# Varying an antibody Fv against a PepSY domain-containing protein

Our target is a PepSY domain-containing protein from an Elusimicrobiota bacterium.

Here is the target sequence: MDVSDKAREVLAENTGFRMMRVSSVEKDEGFQNVEVDVLDDAAKPGGVVRTYKVAFDSAGALHGYSLVSYRLPRFRGETFRSRPCS

And here is the starting Fv, numbered sequentially along each chain: VH: QVQLVQSGAEVKKPGSSVKVSCKASGGSISNYTVGWVRQAPGQGLEWVGSVLPVFGTTNYARKFQGRVTITADKSSNIAYMELTSLRFEDTAVYYCARDLNYNLKGPIFSFSLDMGVWGQGTTVTVSS VL: QSALTQPPSASGSPGQSVTISCTGTYNDGGSNRPVSWYQQHAGKVPKLMIFELSKRPSGVPDRFSGSKSGNTASLTVSGLQAEDEADYYCSSFGSSPFAVVFGGGTKLTVL

Folding the sequences together gives this model.
């Protein structure tokens, strides 16, 4: 499972958000840092886009995740759909 | 309601070490970030570091890197901060704090910067 | 990029509104960085008043509100009361989203 799939899974299991998109993957000092945008459509009319940073250590173990920013959707219809493979 | 009770005041000599405890009651610390914040006399709040006990992961402010160790014992519900090579400038009140137990849809496991429950503070005085 | 700047003091008369600023709070692209505000009365432990820029924990009166304009988060205390006299600190994450930074603090005086 690649790090982007692991990050989405971590957030889905721990936040319940379903609409998400990986916006960056960076490797820094042995960590893999995955930024994931989620749509929080219950927060207010039109939703709120929240960005989480999910960090994995050099062994691939979860270090943690944190909310790093939030914003209004940039345009009407900015959505993220989680699609299971099948 | 979670309460955090810290160990008592300490007077230490320069070059020694101190270990402050932070015992939680009325709720667990396992799934919450426990942070340590200090305040020197007449000064502002300064973050020292944190631990997320469920993962055992720690983060330390750069100025304390190499001198601080933050741990948690999940079974006893106690977090600890140990600061070594003490200097006069380390004289401060040291607080433990647990993150706020809420996220609109979020889990207990996230690192949180929102310290909602605070211990009473532990005065550490470094003097010769 | 993570230093948070607050004025060292602010003041107001009872019943007025006072705003305390915290500069250094935005990300690239106009995204809001989570900001928290703490109140500390002399000799007391800090108390979380605002988190995620504008949300109030249970038990915090709605006369405490948080907002932003550009790179500056603001705490507004409306209907100022004598017990609001305290030090106020903003906080956010530092260069890492797993590290905390505090502003230098603002002493609010009620005249």
């Amino acid at each position: 499972m690649d790090v982007s799939d692991k990050a989405r899974e971590v957030l889905a299991e721990n936040t319940g958000f379903r609409m998400m998109r990986v916006s960056s993957v960076e490797k820094d000092e042995g960590f893999q840092n995955v930024e994931v945008d989620v749509l929080d459509d219950a927060a207010k009319p039109g939703g709120v886009v929240r960005t989480y940073k999910v960090a994995f250590d050099s062994a691939g173990a979860l270090h943690g995740y944190s909310l790093v920013s939030y914003r209004l959707p940039r345009f009407r219809g900015e959505t993220f759909r989680s699609r299971p493979c099948s | 309601q979670v309460q955090l009770v810290q160990s008592g005041a300490e007077v230490k000599k320069p070059g020694s070490s101190v270990k402050v405890s932070c015992k939680a009651s009325g709720g667990s610390i396992s799934n919450y970030t426990v942070g340590w914040v200090r305040q020197a006399p007449g000064q502002g709040l300064e973050w020292v570091g944190s631990v997320l006990p469920v993962f055992g992961t720690t983060n330390y402010a750069r100025k304390f890197q190499g001198r601080v160790t933050i741990t948690a014992d999940k079974s006893s519900n106690i977090a600890y901060m140990e600061l070594t090579s003490l200097r006069f400038e380390d004289t401060a009140v040291y607080y433990c704090a647990r993150d706020l137990n809420y996220n609109l849809k979020g889990p207990i496991f996230s690192f949180s910067l929102d310290m909602g429950v605070w211990g009473q503070g532990t005065t550490v005085t470094v003097s010769s | 990029q993570s230093a948070l700047t607050q004025p060292p003091s602010a003041s107001g008369s009872p019943g007025q509104s006072v705003t305390i600023s915290c500069t250094g709070t935005y990300n690239d692209g106009g995204s809001n960085r989570p900001v928290s505000w703490y109140q500390q009365h002399a000799g007391k432990v800090p108390k979380l008043m605002i988190f995620e820029l504008s949300k109030r924990p249970s038990g915090v009166p709605d006369r405490f509100s948080g907002s932003k304009s550009g790179n500056t988060a603001s705490l507004t205390v409306s209907g100022l009361q004598a017990e609001d006299e305290a030090d106020y600190y903003c906080s956010s994450f530092g260069s890492s989203p797993f590290a905390v930074v505090f502003g230098g603090g603002t002493k609010l005086t009620v005249l």

Every structure and binding effect that follows is a prediction, not a measurement, and may be mistaken.

## 1. Heavy-chain N103K and P107R, light-chain L53F

If the binder takes on heavy-chain N103K and P107R in CDR-H3, along with light-chain L53F in CDR-L2, its engagement with the target is predicted to be impaired. The heavy-chain loop gains positive charge and loses a rigid proline, while the light chain gains an aromatic ring. But neither this variant nor the starting design can be placed reliably on the target, so we have no contacts to explain the result. The starting design stays the running best.

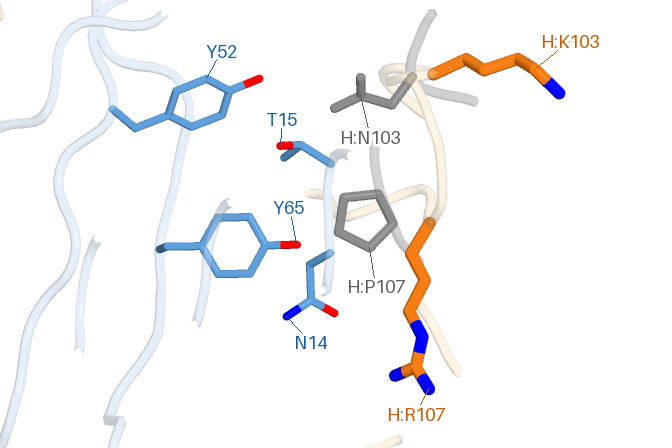
Heavy-chain P107R and N103K are shown with target N14, T15, Y52 and Y65, with old side chains in gray, new ones in orange and target residues in blue. In every panel, a dashed line is a polar contact in that particular model; some don't hold up in repeat predictions, and the text doesn't count them.

## 2. Light-chain R33S

With light-chain R33S, predicted binding comes out weaker than for the running best. In CDR-L1, a long, positive side chain becomes a short, neutral one. The binding geometry is uncertain before and after, so we cannot say what the arginine contributes, but it stays.

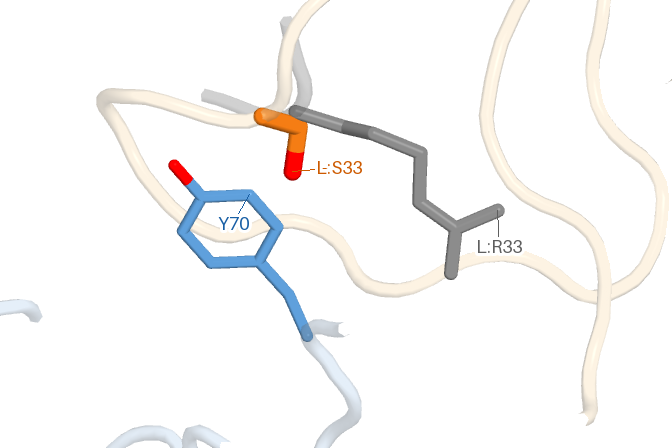
Light-chain R33S appears near target Y70, with the old binder laid onto the new pose.

## 3. Light-chain P34F

For binding to the target, light-chain P34F is computed to be harmful. We are one step further along CDR-L1, exchanging a compact proline for a bulky aromatic residue. Again there is no dependable complex to tell us why, and the change is dropped.

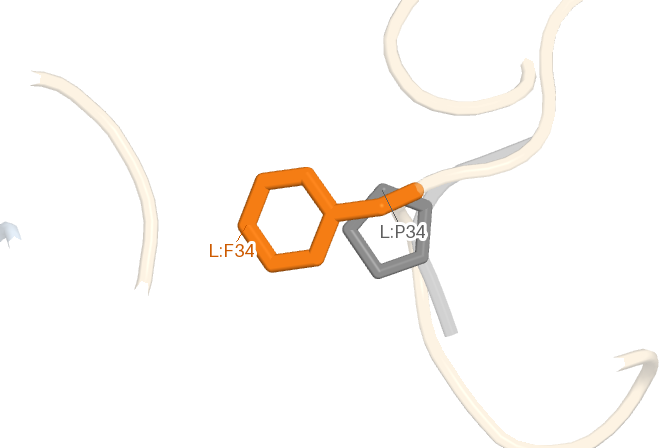
Light-chain P34F is shown with the old binder laid onto the new pose and no target residue close enough to draw.

## 4. Heavy-chain F55Y and T57D, light-chain N32T

Give the binder heavy-chain F55Y and T57D plus light-chain N32T, and its engagement is expected to suffer. CDR-H2 acquires a ring hydroxyl and a negative charge, and CDR-L1 trades an amide for a branched alcohol. The Fv still finds no settled position, which leaves the cause open. None of these changes is kept.

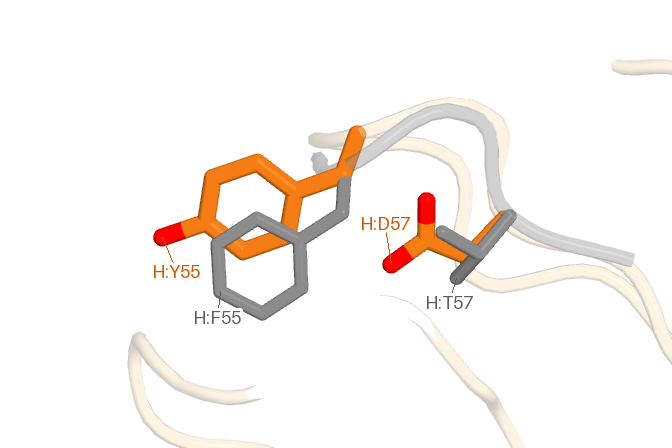
Heavy-chain F55Y and T57D are shown with the old binder overlaid on the new pose and no target residue within drawing range.

## 5. Light-chain F98H

With light-chain F98H, modelled binding is weaker than for the running best. Histidine keeps a ring at this CDR-L3 position, though a smaller and more polar one. We have no trustworthy contacts for either ring, and phenylalanine remains.

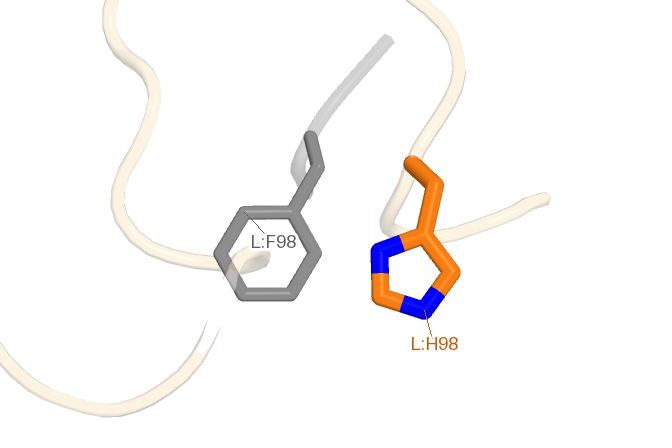
Light-chain F98H is shown with the old binder laid onto the new pose and no target residue near enough to include.

## 6. Heavy-chain T57S, light-chain N32Q and F98P

Taken together, heavy-chain T57S and light-chain N32Q and F98P are predicted to harm binding. They remove a methyl group in CDR-H2, lengthen an amide in CDR-L1 and constrain the CDR-L3 backbone. With the changes bundled and the placement still doubtful, we cannot single out a cause. All are set aside.

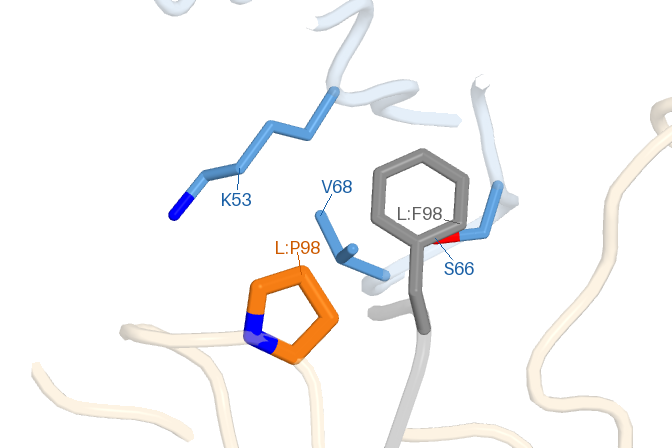
Light-chain F98P appears with target K53, S66 and V68, with the old binder overlaid on the new pose.

## 7. Light-chain F98I

If the binder takes on light-chain F98I, the prediction is for poorer engagement. Isoleucine keeps this CDR-L3 site hydrophobic but replaces a flat ring with a branched chain. Hydrophobicity alone may therefore be insufficient, although no reliable contacts back that up. We stay with the starting design.

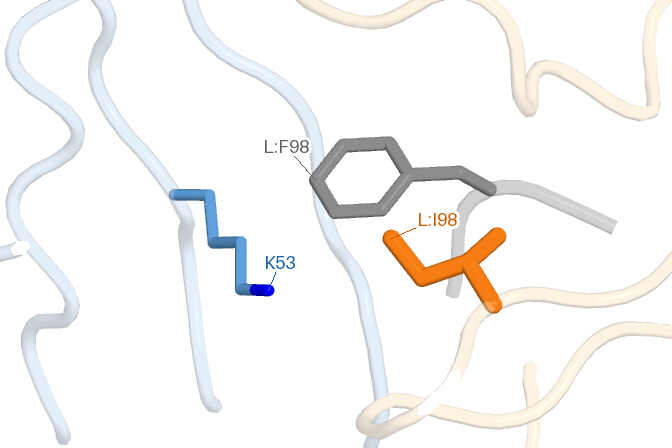
Light-chain F98I appears beside target K53, with the old binder laid onto the new pose.

## 8. Light-chain F98N

With light-chain F98N, computed binding falls below that of the running best, and the change is discarded. The complex is again too uncertain to interpret. Still, histidine, isoleucine and now the small, polar asparagine all trail phenylalanine, which suggests a preference for a large, nonpolar ring here.

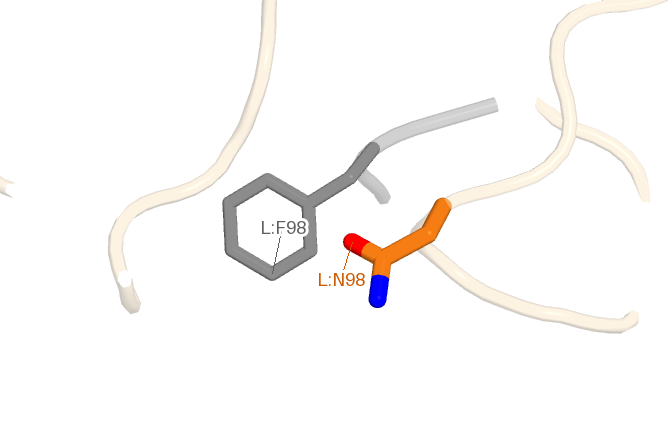
Light-chain F98N is shown with the old binder overlaid on the new pose and no target residue close enough to appear.

## 9. Heavy-chain F111W

For binding to the target, heavy-chain F111W is predicted to be greatly beneficial. With phenylalanine at this CDR-H3 position we have no credible complex, and with tryptophan we get one. The new residue lies against target H63, G64 and Y65, and its side chain hydrogen-bonds to the backbone of H63. Its own backbone pairs with that of target Y65 and also hydrogen-bonds to target S66.

Why might tryptophan suit this strand? Target G64 has no side chain, which plausibly lets a broad ring come close, and the indole NH is a hydrogen-bond donor that the phenyl ring lacks. This variant becomes the running best.

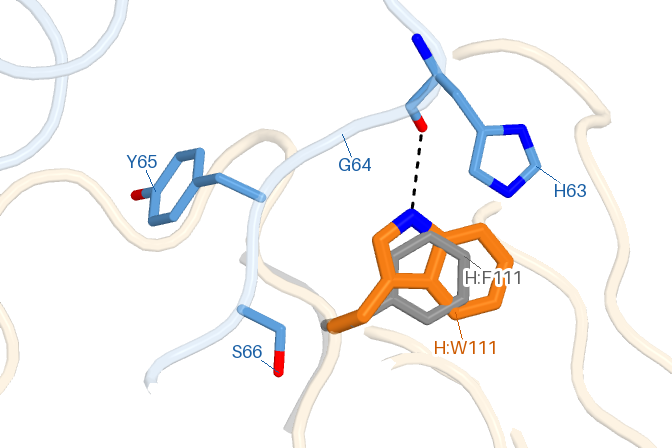
Heavy-chain F111W is shown with target H63, G64, Y65 and S66.

## 10. Light-chain S31R

Add light-chain S31R, and engagement with the target is expected to be impaired. The CDR-L1 serine only grazes target S69, Y70 and R71, yet with arginine there the Fv no longer has a well-defined placement. Perhaps a long, positive side chain is too bulky here, or is repelled by target R71. Serine stays.

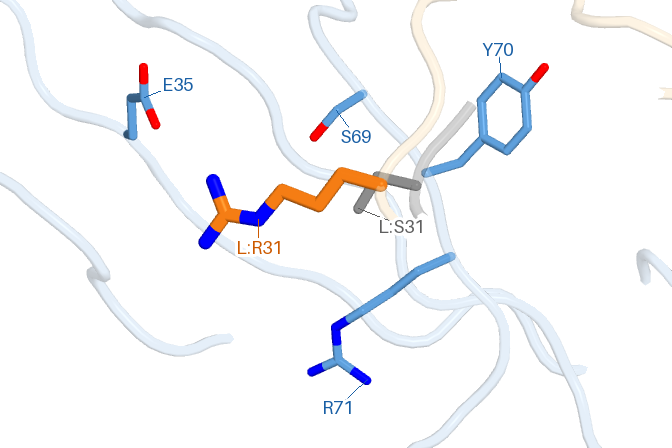
Light-chain S31R is shown with target E35, S69, Y70 and R71.

## 11. Light-chain P34L

With light-chain P34L, predicted binding comes out stronger than for the running best. The CDR-L1 proline already rests against target L67, V68 and Y70. Leucine keeps those contacts, adds target S69 and forms a backbone-to-backbone hydrogen bond with target V68. Remember that proline has no backbone NH, so leucine may help by allowing strand pairing while staying hydrophobic. Phenylalanine has that NH too, but it is bulkier, and we saw it only without heavy-chain F111W.

Elsewhere, heavy-chain F55 gains contact with target Y65, heavy-chain W111 loses its packing against target H63, and light-chain P97 shifts from target K53 to F31. Light-chain D28 also comes near the similarly charged target E35. We carry the leucine forward in the new running best.

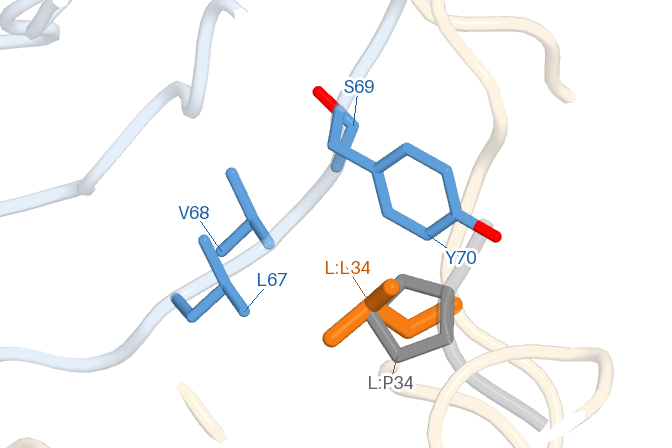
Light-chain P34L is shown with target L67, V68, S69 and Y70.

## 12. Heavy-chain S110G, light-chain G30I and S96R

For binding, heavy-chain S110G combined with light-chain G30I and S96R is computed to be very harmful. In CDR-H3, serine sits against target Y65, which glycine hardly reaches. Light-chain position 30, in CDR-L1, makes no consistent target contact either way. In CDR-L3, arginine turns a glancing contact with target E29 into close packing and a salt bridge, and light-chain D28 is no longer near target E35.

Notice that the charge pairing looks better even as the design fares much worse. Adding a glycine may loosen one loop, or removing one may strain another, but this variant cannot separate those possibilities. The running best is unchanged.

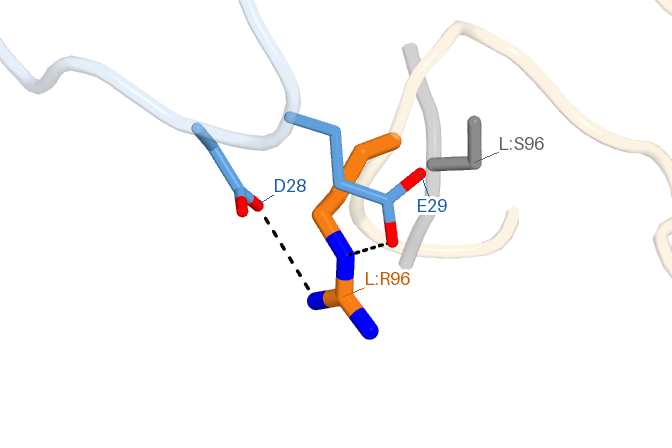
Light-chain S96R is shown with target D28 and E29.

## 13. Light-chain N32S

If the binder takes on light-chain N32S, its modelled engagement is impaired. Both residues merely brush target V68, S69 and Y70, so the local CDR-L1 contacts do not explain it. The visible loss is at heavy-chain F55, which stops packing against target L62, G64 and Y65. That could reflect a shift in how the whole Fv sits. We keep asparagine.

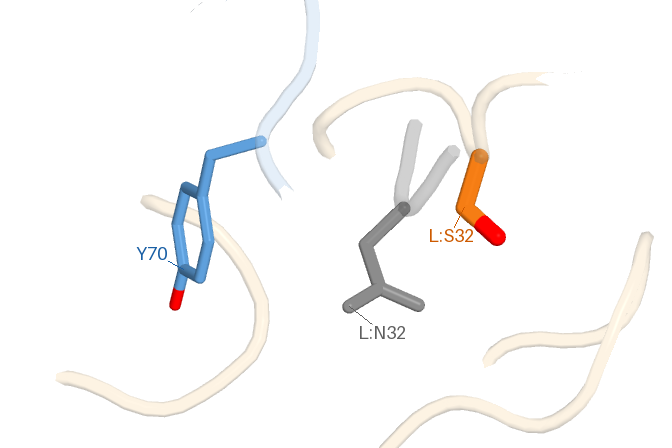
Light-chain N32S is shown beside target Y70.

## 14. Heavy-chain F55L and F109L, light-chain L53I

With heavy-chain F55L and F109L and light-chain L53I, computed binding is stronger than for the running best. In CDR-H2, the smaller leucine keeps contact with target L62 but gives up G64 and Y65. In CDR-H3, where phenylalanine only skims target N14 and Y65, leucine settles against both and pairs its backbone with that of Y65. In CDR-L2, isoleucine meets target Y70 as leucine does.

Around them, the backbone of heavy-chain T58 gains a hydrogen bond to target H63, heavy-chain W111 regains its packing there, and light-chain N32 closes on target Y70. Heavy-chain I108 loses its backbone hydrogen bond to target Y65, and light-chain D28 moves away from target E35. Smaller side chains may let the heavy-chain loops seat more closely, though no single change can take the credit. They all go forward.

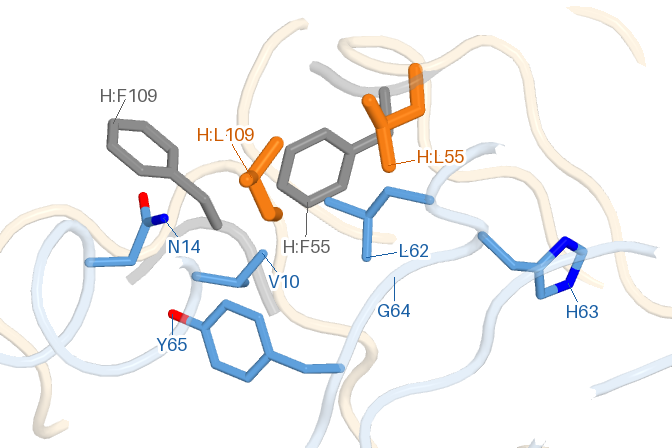
Heavy-chain F55L and F109L are shown with target V10, N14, L62, H63, G64 and Y65.

## 15. Light-chain L34N

For binding to the target, light-chain L34N is predicted to be severely harmful. Leucine lies along target L67 through Y70 and pairs with the V68 backbone, whereas with asparagine the entire placement becomes uncertain. These side chains are similar in size, so the likely problem is a polar amide where nonpolar packing is favored. Leucine stays.

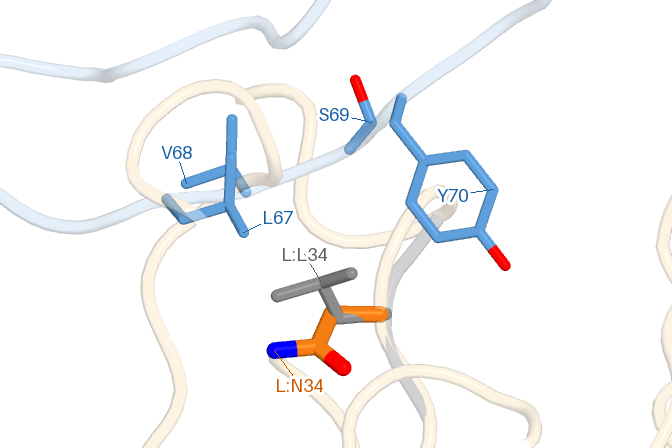
Light-chain L34N appears with target L67, V68, S69 and Y70, with the variant laid onto the earlier design's pose.

## 16. Light-chain L34A

If the binder takes on light-chain L34A, its engagement is expected to be greatly impaired. In place of leucine's contacts along target L67 through Y70, we again have no dependable complex. Alanine is nonpolar and has a backbone NH, so those features seem insufficient without enough side chain to cover the strand. The running best stands.

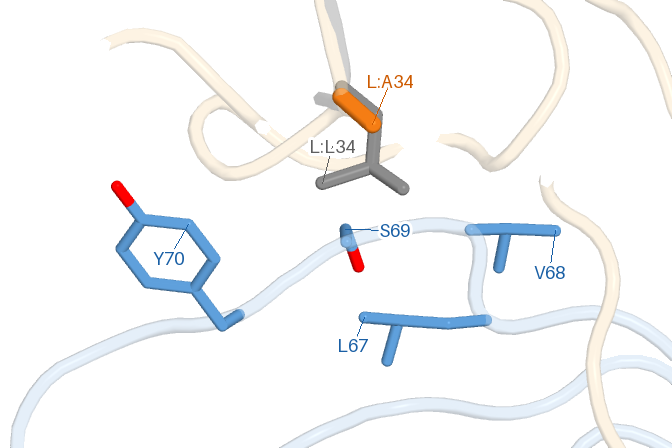
Light-chain L34A appears with target L67, V68, S69 and Y70, with the variant overlaid on the earlier design's pose.

## What the predictions favor

The best design overall is variant 14, carrying heavy-chain F55L, F109L and F111W with light-chain P34L and L53I. It is predicted to bind far better than the start, with moderate confidence in the modelled interface.

Here is its sequence: VH: QVQLVQSGAEVKKPGSSVKVSCKASGGSISNYTVGWVRQAPGQGLEWVGSVLPVLGTTNYARKFQGRVTITADKSSNIAYMELTSLRFEDTAVYYCARDLNYNLKGPILSWSLDMGVWGQGTTVTVSS VL: QSALTQPPSASGSPGQSVTISCTGTYNDGGSNRLVSWYQQHAGKVPKLMIFEISKRPSGVPDRFSGSKSGNTASLTVSGLQAEDEADYYCSSFGSSPFAVVFGGGTKLTVL

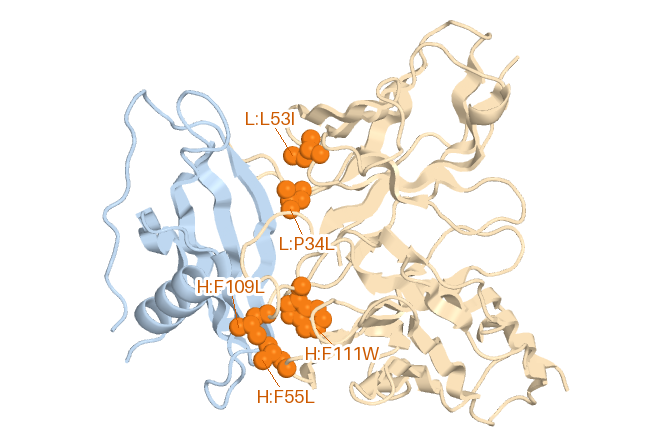
The whole final complex is shown with the target in pale blue, the binder in pale orange and the side chains that differ from the start as orange spheres.

So what does this target want? The predictions favor a binder that follows target H63 through Y70, combining backbone hydrogen bonds with well-fitted nonpolar side chains. Heavy-chain L109 and W111 pair with the backbone of target Y65, while light-chain L34 and N32 pair with target V68 and Y70, respectively.

The clearest preferences are for tryptophan at heavy-chain 111, with its broad ring and hydrogen-bond donor, and for a medium-sized hydrophobic leucine at light-chain 34. Asparagine is preferred to serine at light-chain 32. Phenylalanine at light-chain 98 covers target K53, A55 and H63 through S66, although its alternatives were tried only before a reliable complex emerged. Leucines at heavy-chain 55 and 109 and isoleucine at light-chain 53 are supported only as a group. Polar contacts complete the site: heavy-chain T57, T58 and N59 hydrogen-bond to target H63, and heavy-chain R62 forms a salt bridge with target E29.

The predictions argue against a tiny or polar side chain at light-chain 34, against arginine at light-chain 31, and against giving up the phenyl ring at light-chain 98. They also caution us against judging a variant by a new salt bridge when packing along the target strand is weakened at the same time.